The target is the C-terminal part of a transcriptional regulatory protein from Pseudomonas.

Target sequence: MFRPPRTHEILTVEDLFLNVTQYKVVRDGKPLRLNPTNIEVLALLMRRSPAIVTQSEIATVLWGDGTLKNKNGVATRIHEIRQVVDIGFEVALIHTLHGVGYRLAAVEDAPEKGLVHQQS

Starting nanobody, numbered sequentially along the chain: EVQLVESGGGLVQAGGSLRLSCAASGFTGPIVGTDWYRQAPGKQRVVVASILSSGTANYSNSVKGRFTISRDNAKNTVYLQMNSLKPEDTAVYYCAAESYDEDLGGDGEYWGQGTQVTVSS

A model of the two together, with the target as the first chain:
């Protein structure tokens, strides 16, 4: 039993490009390496950009429902993706909104509400 | 209370070395990754080095080969060894850590207050 590949899904946010069918990720012309699971999470973030994606929504991509299988499982995946997507670039695209979720956007900061809790 | 405290910054001549420390305390869940950012005057923060809880490290091209990120789990501290420093490395360096926060009921990203590194020619 095999399924035909998806015919096409191409996502672009700023200088970040994802070909979902080919599992190819490029930022500012530089090919990036991500495993297929992290590509699916990245795709969710890009499809929803610039909206916030909750932990529960990411858990659905990871485990098939919104239930967290462990407390740090979503954070681990996001950090893996951020390490590849944002390292060395002038504009960070992946943003954490404490207790809410994550956003992929060119806007350099989360809304001001989220930034207040980062300085404890 | 969750706290990240950077130390080890200062003034150094070009070609010199510094070691930055990021000591973590008060986290209720495991830290899944720790990053070093830097922000030069008038510029945005950029991540220059990152280490996952697994020990996997990544670096920006501008620091690769000169900077080394490492972790001491016994001390709950992440280090950035900076060698062959250049004037363009002058910036405030911040550490940031990501962890699940039981008080927030979700994932959180936490930042230190920053430590100044100044490299003179």
């Amino acid at each position: 039993m095999f399924r035909p590949p998806r015919t096409h899904e191409i996502l672009t946010v700023e200088d970040l490009f994802l070909n979902v069918t080919q599992y190819k990720v490029v930022r500012d012309g530089k090919p990036l390496r991500l495993n297929p699971t992290n590509i699916e999470v990245l795709a969710l973030l890009m499809r929803r950009s610039p909206a916030i994606v909750t932990q529960s929504e990411i858990a659905t991509v990871l485990w098939g429902d919104g239930t967290l299988k462990n407390k740090n499982g979503v954070a681990t995946r996001i950090h893996e993706i951020r390490q590849v997507v944002d390292i060395g670039f002038e504009v960070a695209l992946i943003h954490t909104l404490h207790g809410v979720g994550y956003r992929l956007a060119a806007v350099e900061d989360a809304p001001e509400k989220g930034l207040v809790h980062q300085q404890s | 209370e969750v706290q990240l405290v950077e130390s080890g910054g200062g003034l150094v001549q070009a070609g010199g070395s510094l070691r930055l420390s990021c000591a973590a305390s008060g986290f209720t869940g495991p830290i899944v990754g720790t990053d070093w950012y830097r922000q030069a005057p008038g510029k945005q923060r950029v991540v220059v080095a990152s280490i996952l809880s697994s020990g996997t490290a990544n670096y920006s091209n501008s620091v690769k080969g000169r900077f080394t990120i490492s972790r001491d789990n016994a001390k709950n501290t992440v280090y950035l060894q900076m060698n062959s420093l250049k004037p363009e490395d002058t910036a405030v360096y911040y550490c940031a850590a990501e962890s699940y926060d039981e008080d927030l009921g979700g994932d959180g990203e936490y930042w230190g207050q920053g430590t100044q590194v100044t490299v003179s020619s």

All structures and outcomes are computational predictions, and none has been confirmed by experiment.

## Trial 1: Gly33→Ala

The starting design is the current lead, and its placement on the target is too uncertain to assign contacts. Gly33→Ala adds a methyl group in its CDR1. The variant ranks lower and is also placed unreliably.

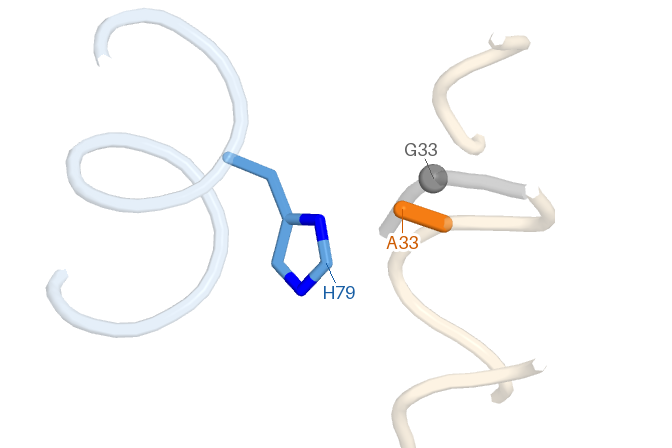
Gly33→Ala beside target His79, with old side chains in gray, new ones in orange and target residues in blue. Dashes in these pictures mark polar contacts in a single prediction; a bond that most other predictions lack is treated as absent in the text.

## Trial 2: Leu104→Tyr

In CDR3, Leu104→Tyr replaces an aliphatic side chain, whose partners are unknown, with a larger aromatic one. The edit is predicted to weaken binding. No dependable complex emerges to show why.

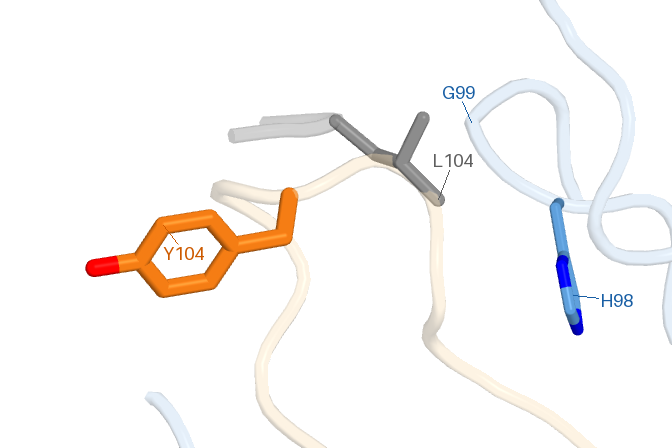
Leu104→Tyr with target His98 and Gly99.

## Trial 3: Tyr110→Asn

Tyr110→Asn exchanges a CDR3 ring of undetermined role for a small amide. This variant ranks below the current lead, and its contacts remain unresolved.

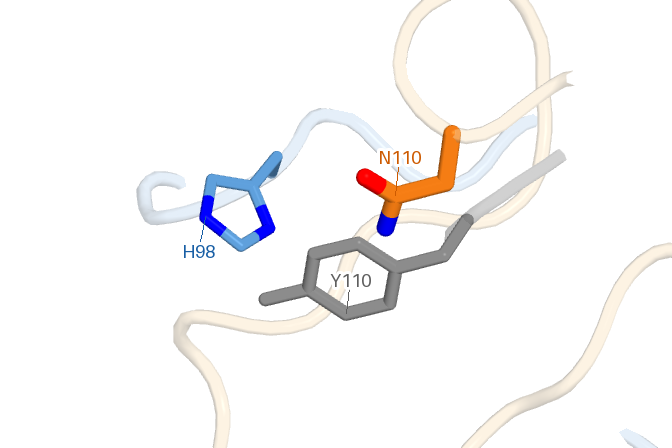
Tyr110→Asn near target His98, with the old binder superimposed on the new pose.

## Trial 4: Tyr100→Phe

Tyr100→Phe removes the hydroxyl from another CDR3 tyrosine with no assigned contacts. The prediction is that the edit is probably damaging. Whether a hydrogen bond is lost cannot be judged, since neither design is placed reliably.

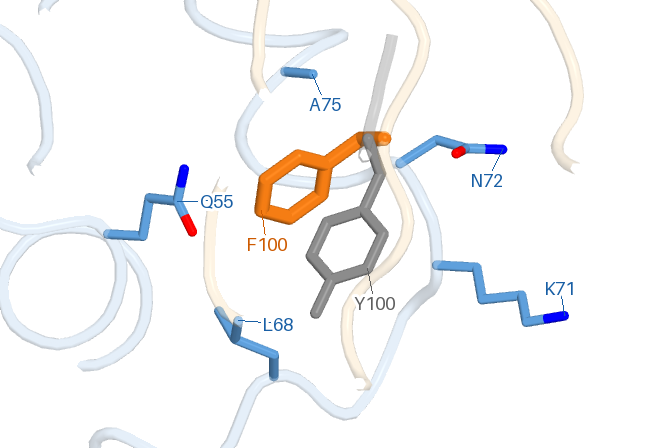
Tyr100→Phe among target Gln55, Leu68, Lys71, Asn72 and Ala75.

## Trial 5: Val32→Tyr

Val32→Tyr puts a bulky ring in place of a compact CDR1 residue whose target neighbors are uncertain. Binding is predicted to weaken. Size may be the cause, although the modelled complex is too doubtful to confirm it.

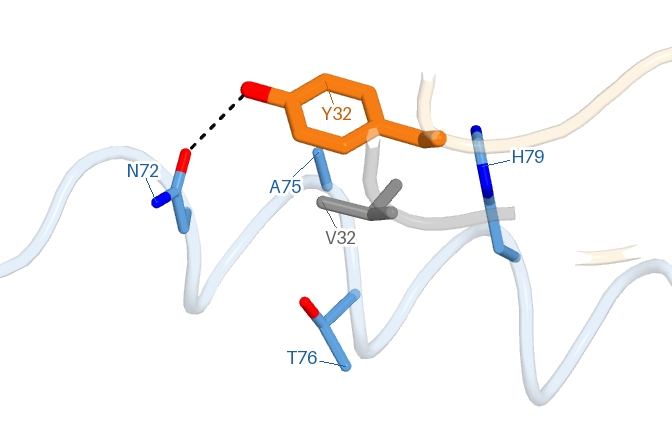
Val32→Tyr with target Asn72, Ala75, Thr76 and His79.

## Trial 6: Leu104→Gln

Leu104→Gln makes the CDR3 leucine, still without known partners, a polar residue of similar size. The variant ranks lower, and its position on the target is unsettled. Together with the tyrosine result, this suggests a preference for an aliphatic side chain here.

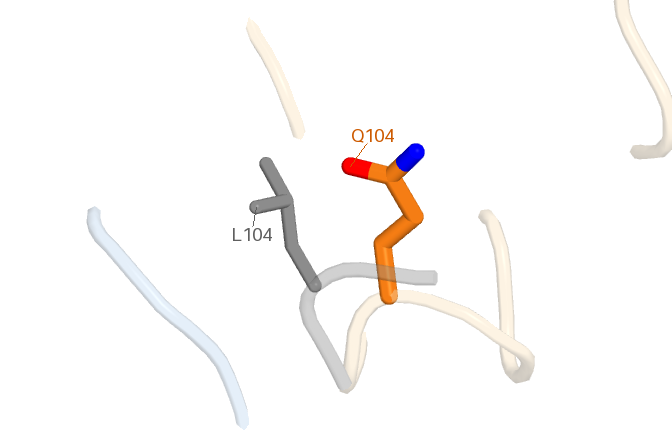
Leu104→Gln, with the old binder superimposed on the new pose and no target residue near enough to draw.

## Trial 7: Leu52→Ile

In CDR2, where contacts are likewise undefined, Leu52→Ile moves a side-chain branch closer to the backbone. The edit is predicted to be damaging. Shape may matter, as hydrophobicity hardly changes, but there is no trustworthy interface to inspect.

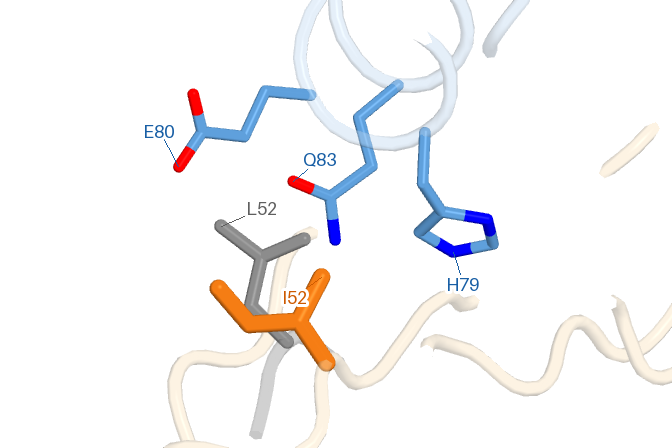
Leu52→Ile with target His79, Glu80 and Gln83.

## Trial 8: Ser54→Asp

Ser54→Asp introduces a negative charge at a CDR2 position with no established partner. The variant ranks lower, for reasons its uncertain placement leaves open. The starting design remains the current lead.

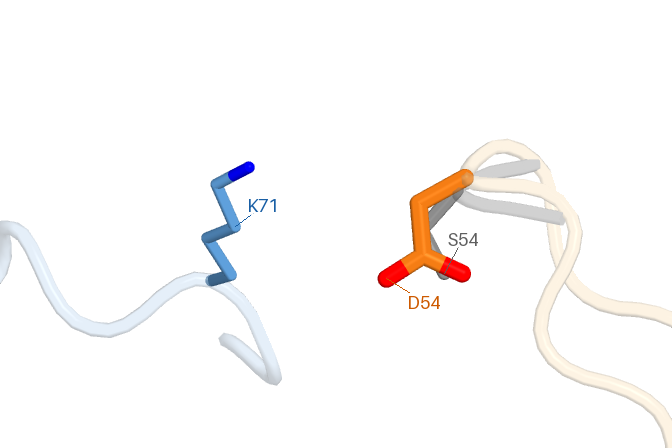
Ser54→Asp near target Lys71, with the old binder superimposed on the new pose.

## Trial 9: Glu98→Asp

Glu98→Asp shortens an acidic CDR3 side chain, whose contacts are unknown, by one methylene group. The edit is predicted to strengthen binding greatly, and the variant becomes the current lead.

The nanobody now takes a well-defined position, in which its Asp98 hydrogen-bonds to His79 and forms a salt bridge with Arg82, both on a target helix. Because the charge is unchanged, the benefit probably comes from geometry. The shorter, less flexible side chain may hold its carboxylate where it can meet both residues.

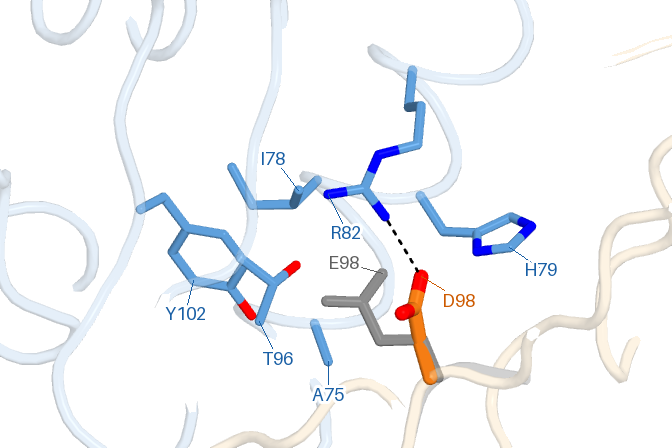
Glu98→Asp with target Ala75, Ile78, His79, Arg82, Thr96 and Tyr102.

## Trial 10: Gly108→Ala

Gly108→Ala adds a methyl group to a CDR3 residue that only grazes target Thr96 and His98. The variant ranks higher, and the edit is carried forward alongside Asp98.

Ala108 rests against target His98, and binder Glu109 gains a backbone hydrogen bond to the same histidine. Binder Tyr110 meanwhile loses its hydrogen bond and packing there. Alanine may fill a small gap and stiffen the loop enough to outweigh that loss.

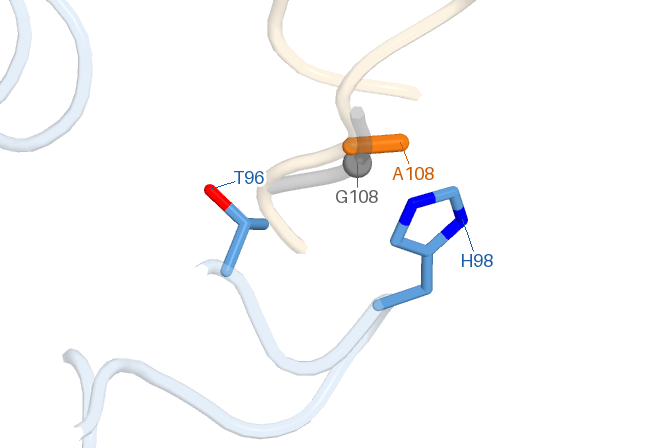
Gly108→Ala with target Thr96 and His98.

## Trial 11: Gly33→Glu

Gly33→Glu places a long, acidic side chain in CDR1, where glycine makes slight contact with target His79. The variant ranks far below the current lead. It no longer has a reliable placement, possibly because glutamate crowds the helix and brings extra negative charge to a histidine already engaged by binder Asp98.

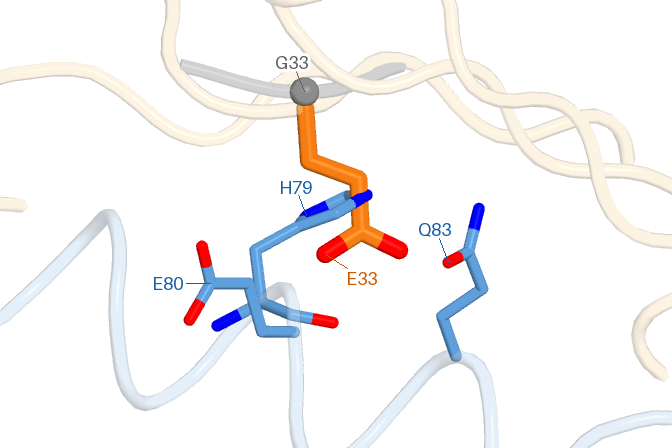
Gly33→Glu with target His79, Glu80 and Gln83, the variant being superimposed on the earlier design's pose.

## Trial 12: Thr56→Ala

Thr56→Ala trims a CDR2 residue that makes a backbone hydrogen bond to target Gln83. The edit is predicted to be tolerated, with essentially no change in rank, and is not kept. Ala56 lacks the bond and only brushes Gln83, which suggests that this contact contributes little.

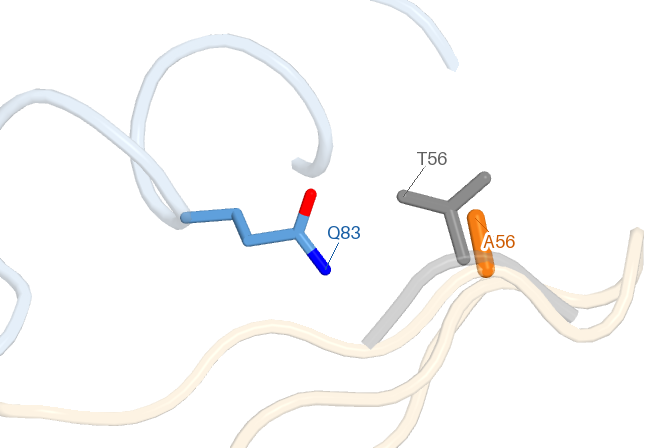
Thr56→Ala beside target Gln83.

## Trial 13: Val32→His

In the current lead, binder Val32 nestles against target Asn72, Ala75 and Thr76, where a loop meets the helix. Val32→His substitutes a larger, polar ring. Predicted binding weakens sharply, and the complex becomes too uncertain to read. As with tyrosine, a ring may fit poorly on a patch suited to valine.

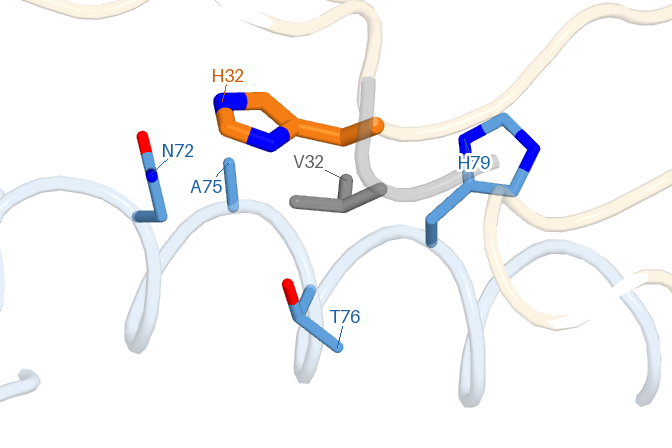
Val32→His with target Asn72, Ala75, Thr76 and His79.

## Trial 14: Glu109→Arg

Glu109→Arg reverses a charge in CDR3. The glutamate forms a salt bridge with target Arg82, lies against Thr96 and makes a backbone hydrogen bond to His98. The edit is predicted to be advantageous, and this variant takes over as the current lead.

Arg109 keeps the Thr96 and His98 contacts and packs alongside target Arg82, bringing like charges together. Arginines can stack, and binder Asp98 may offset some of the repulsion. The added packing could thus be worth more than the lost salt bridge, though the contacts do not fully explain the gain.

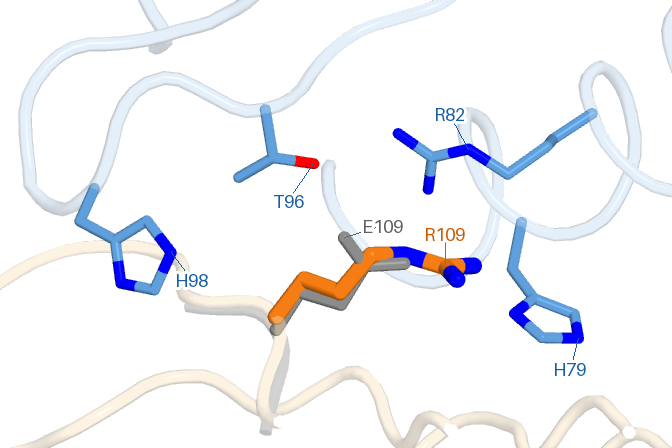
Glu109→Arg with target His79, Arg82, Thr96 and His98.

## Trial 15: Val32→His

Val32→His is now made in the design carrying Arg109, where the valine still touches target Asn72, Ala75 and Thr76. The variant ranks far lower.

This time the contacts can be read: histidine meets the same residues and adds a hydrogen bond to Asn72. These contacts do not account for the drop. The cost of fitting a larger, more polar side chain is a plausible cause, consistent with every replacement tried here.

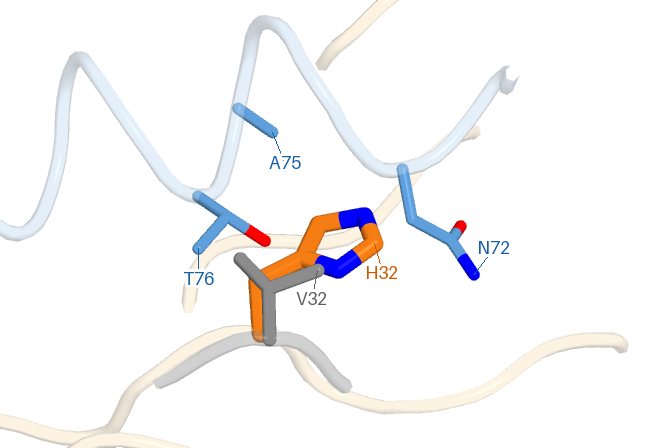
Val32→His with target Asn72, Ala75 and Thr76.

## Trial 16: Gly33→Ala

Gly33→Ala is applied to the current lead, whose glycine lies just within reach of target His79. The edit is predicted to weaken binding and is dropped.

Ala33 packs against His79, and binder Asp107 gains a hydrogen bond to target Gln55. In CDR2, however, Ser50 loses its backbone hydrogen bond to target Gln83, Leu52 no longer packs against target Glu80, and Asn58 bonds to the side chain of Gln83 instead of its backbone. Even a methyl group seems to shift the fit along the helix, in keeping with the larger penalty for glutamate.

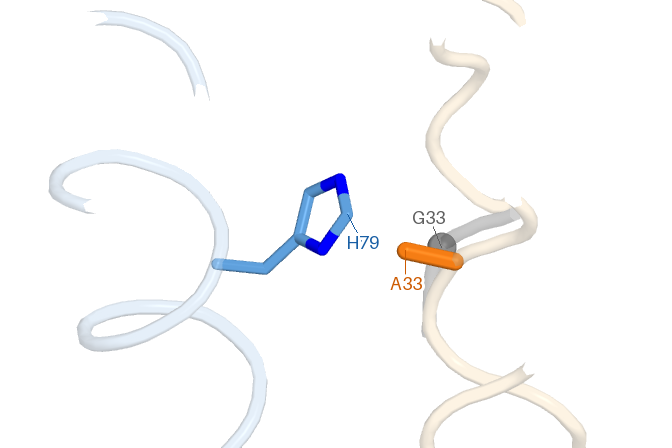
Gly33→Ala beside target His79.

## Trial 17: Tyr59→Phe

Tyr59→Phe removes the hydroxyl from a CDR2 residue in marginal contact with target Ile87. The variant ranks about level with the current lead, which is retained. Phe59 touches Ile87 just as lightly, so the hydroxyl appears dispensable. A new hydrogen bond between binder Asp107 and target Gln55 brings no evident benefit.

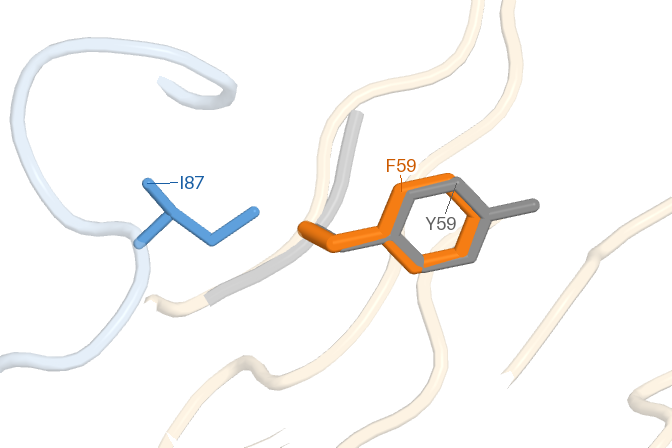
Tyr59→Phe beside target Ile87.

## The final design and what the predictions favor

The best design overall carries Glu98→Asp, Gly108→Ala and Glu109→Arg. It ranks far above the start, and its interface is predicted with confidence.

Final sequence: EVQLVESGGGLVQAGGSLRLSCAASGFTGPIVGTDWYRQAPGKQRVVVASILSSGTANYSNSVKGRFTISRDNAKNTVYLQMNSLKPEDTAVYYCAADSYDEDLGGDARYWGQGTQVTVSS

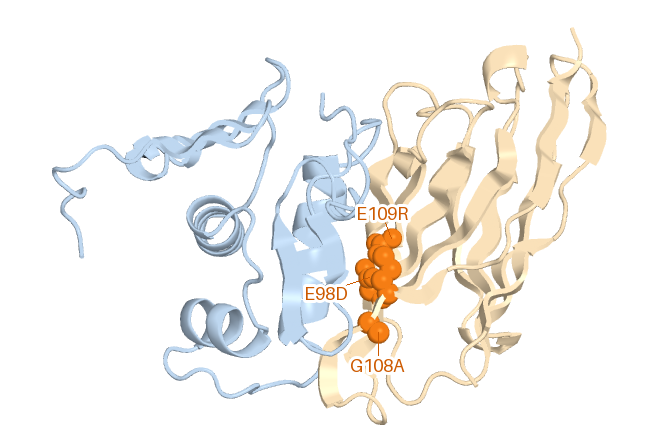
The whole final complex, with the target in pale blue, the binder in pale orange and side chains that differ from the start as orange spheres.

The predictions favor a binder that meets the target helix around His79, Arg82 and Gln83 with short polar side chains. Binder Asp98 has the strongest support, being much preferred to glutamate. In the model, binder Asp35 and Ser50 also hydrogen-bond to His79, Ser50 and Asn58 engage Gln83, and Val32 and Leu52 supply aliphatic packing.

Beside the helix, target Thr96 and His98 are better matched by alanine than glycine at binder position 108, and by arginine than glutamate at 109. Binder Leu104 covers target His98 and Gly99, while Asp107 hydrogen-bonds to target Gln55, Ala75, Gly99 and Tyr102. Binder Tyr100 and Glu102 meet target Lys71. Framework residues Gln44, Val46 and Val47 contact the target loop from Ile87 to Glu90, although no trial tests their contribution.

The predictions most clearly disfavor added bulk against the helix, whether a ring at binder position 32 or alanine or glutamate in place of Gly33. They also favor keeping Leu52, Ser54, Leu104, Tyr110 and probably Tyr100, though those comparisons rest on uncertain complexes. Trimming binder positions 56 and 59 is predicted to make little difference.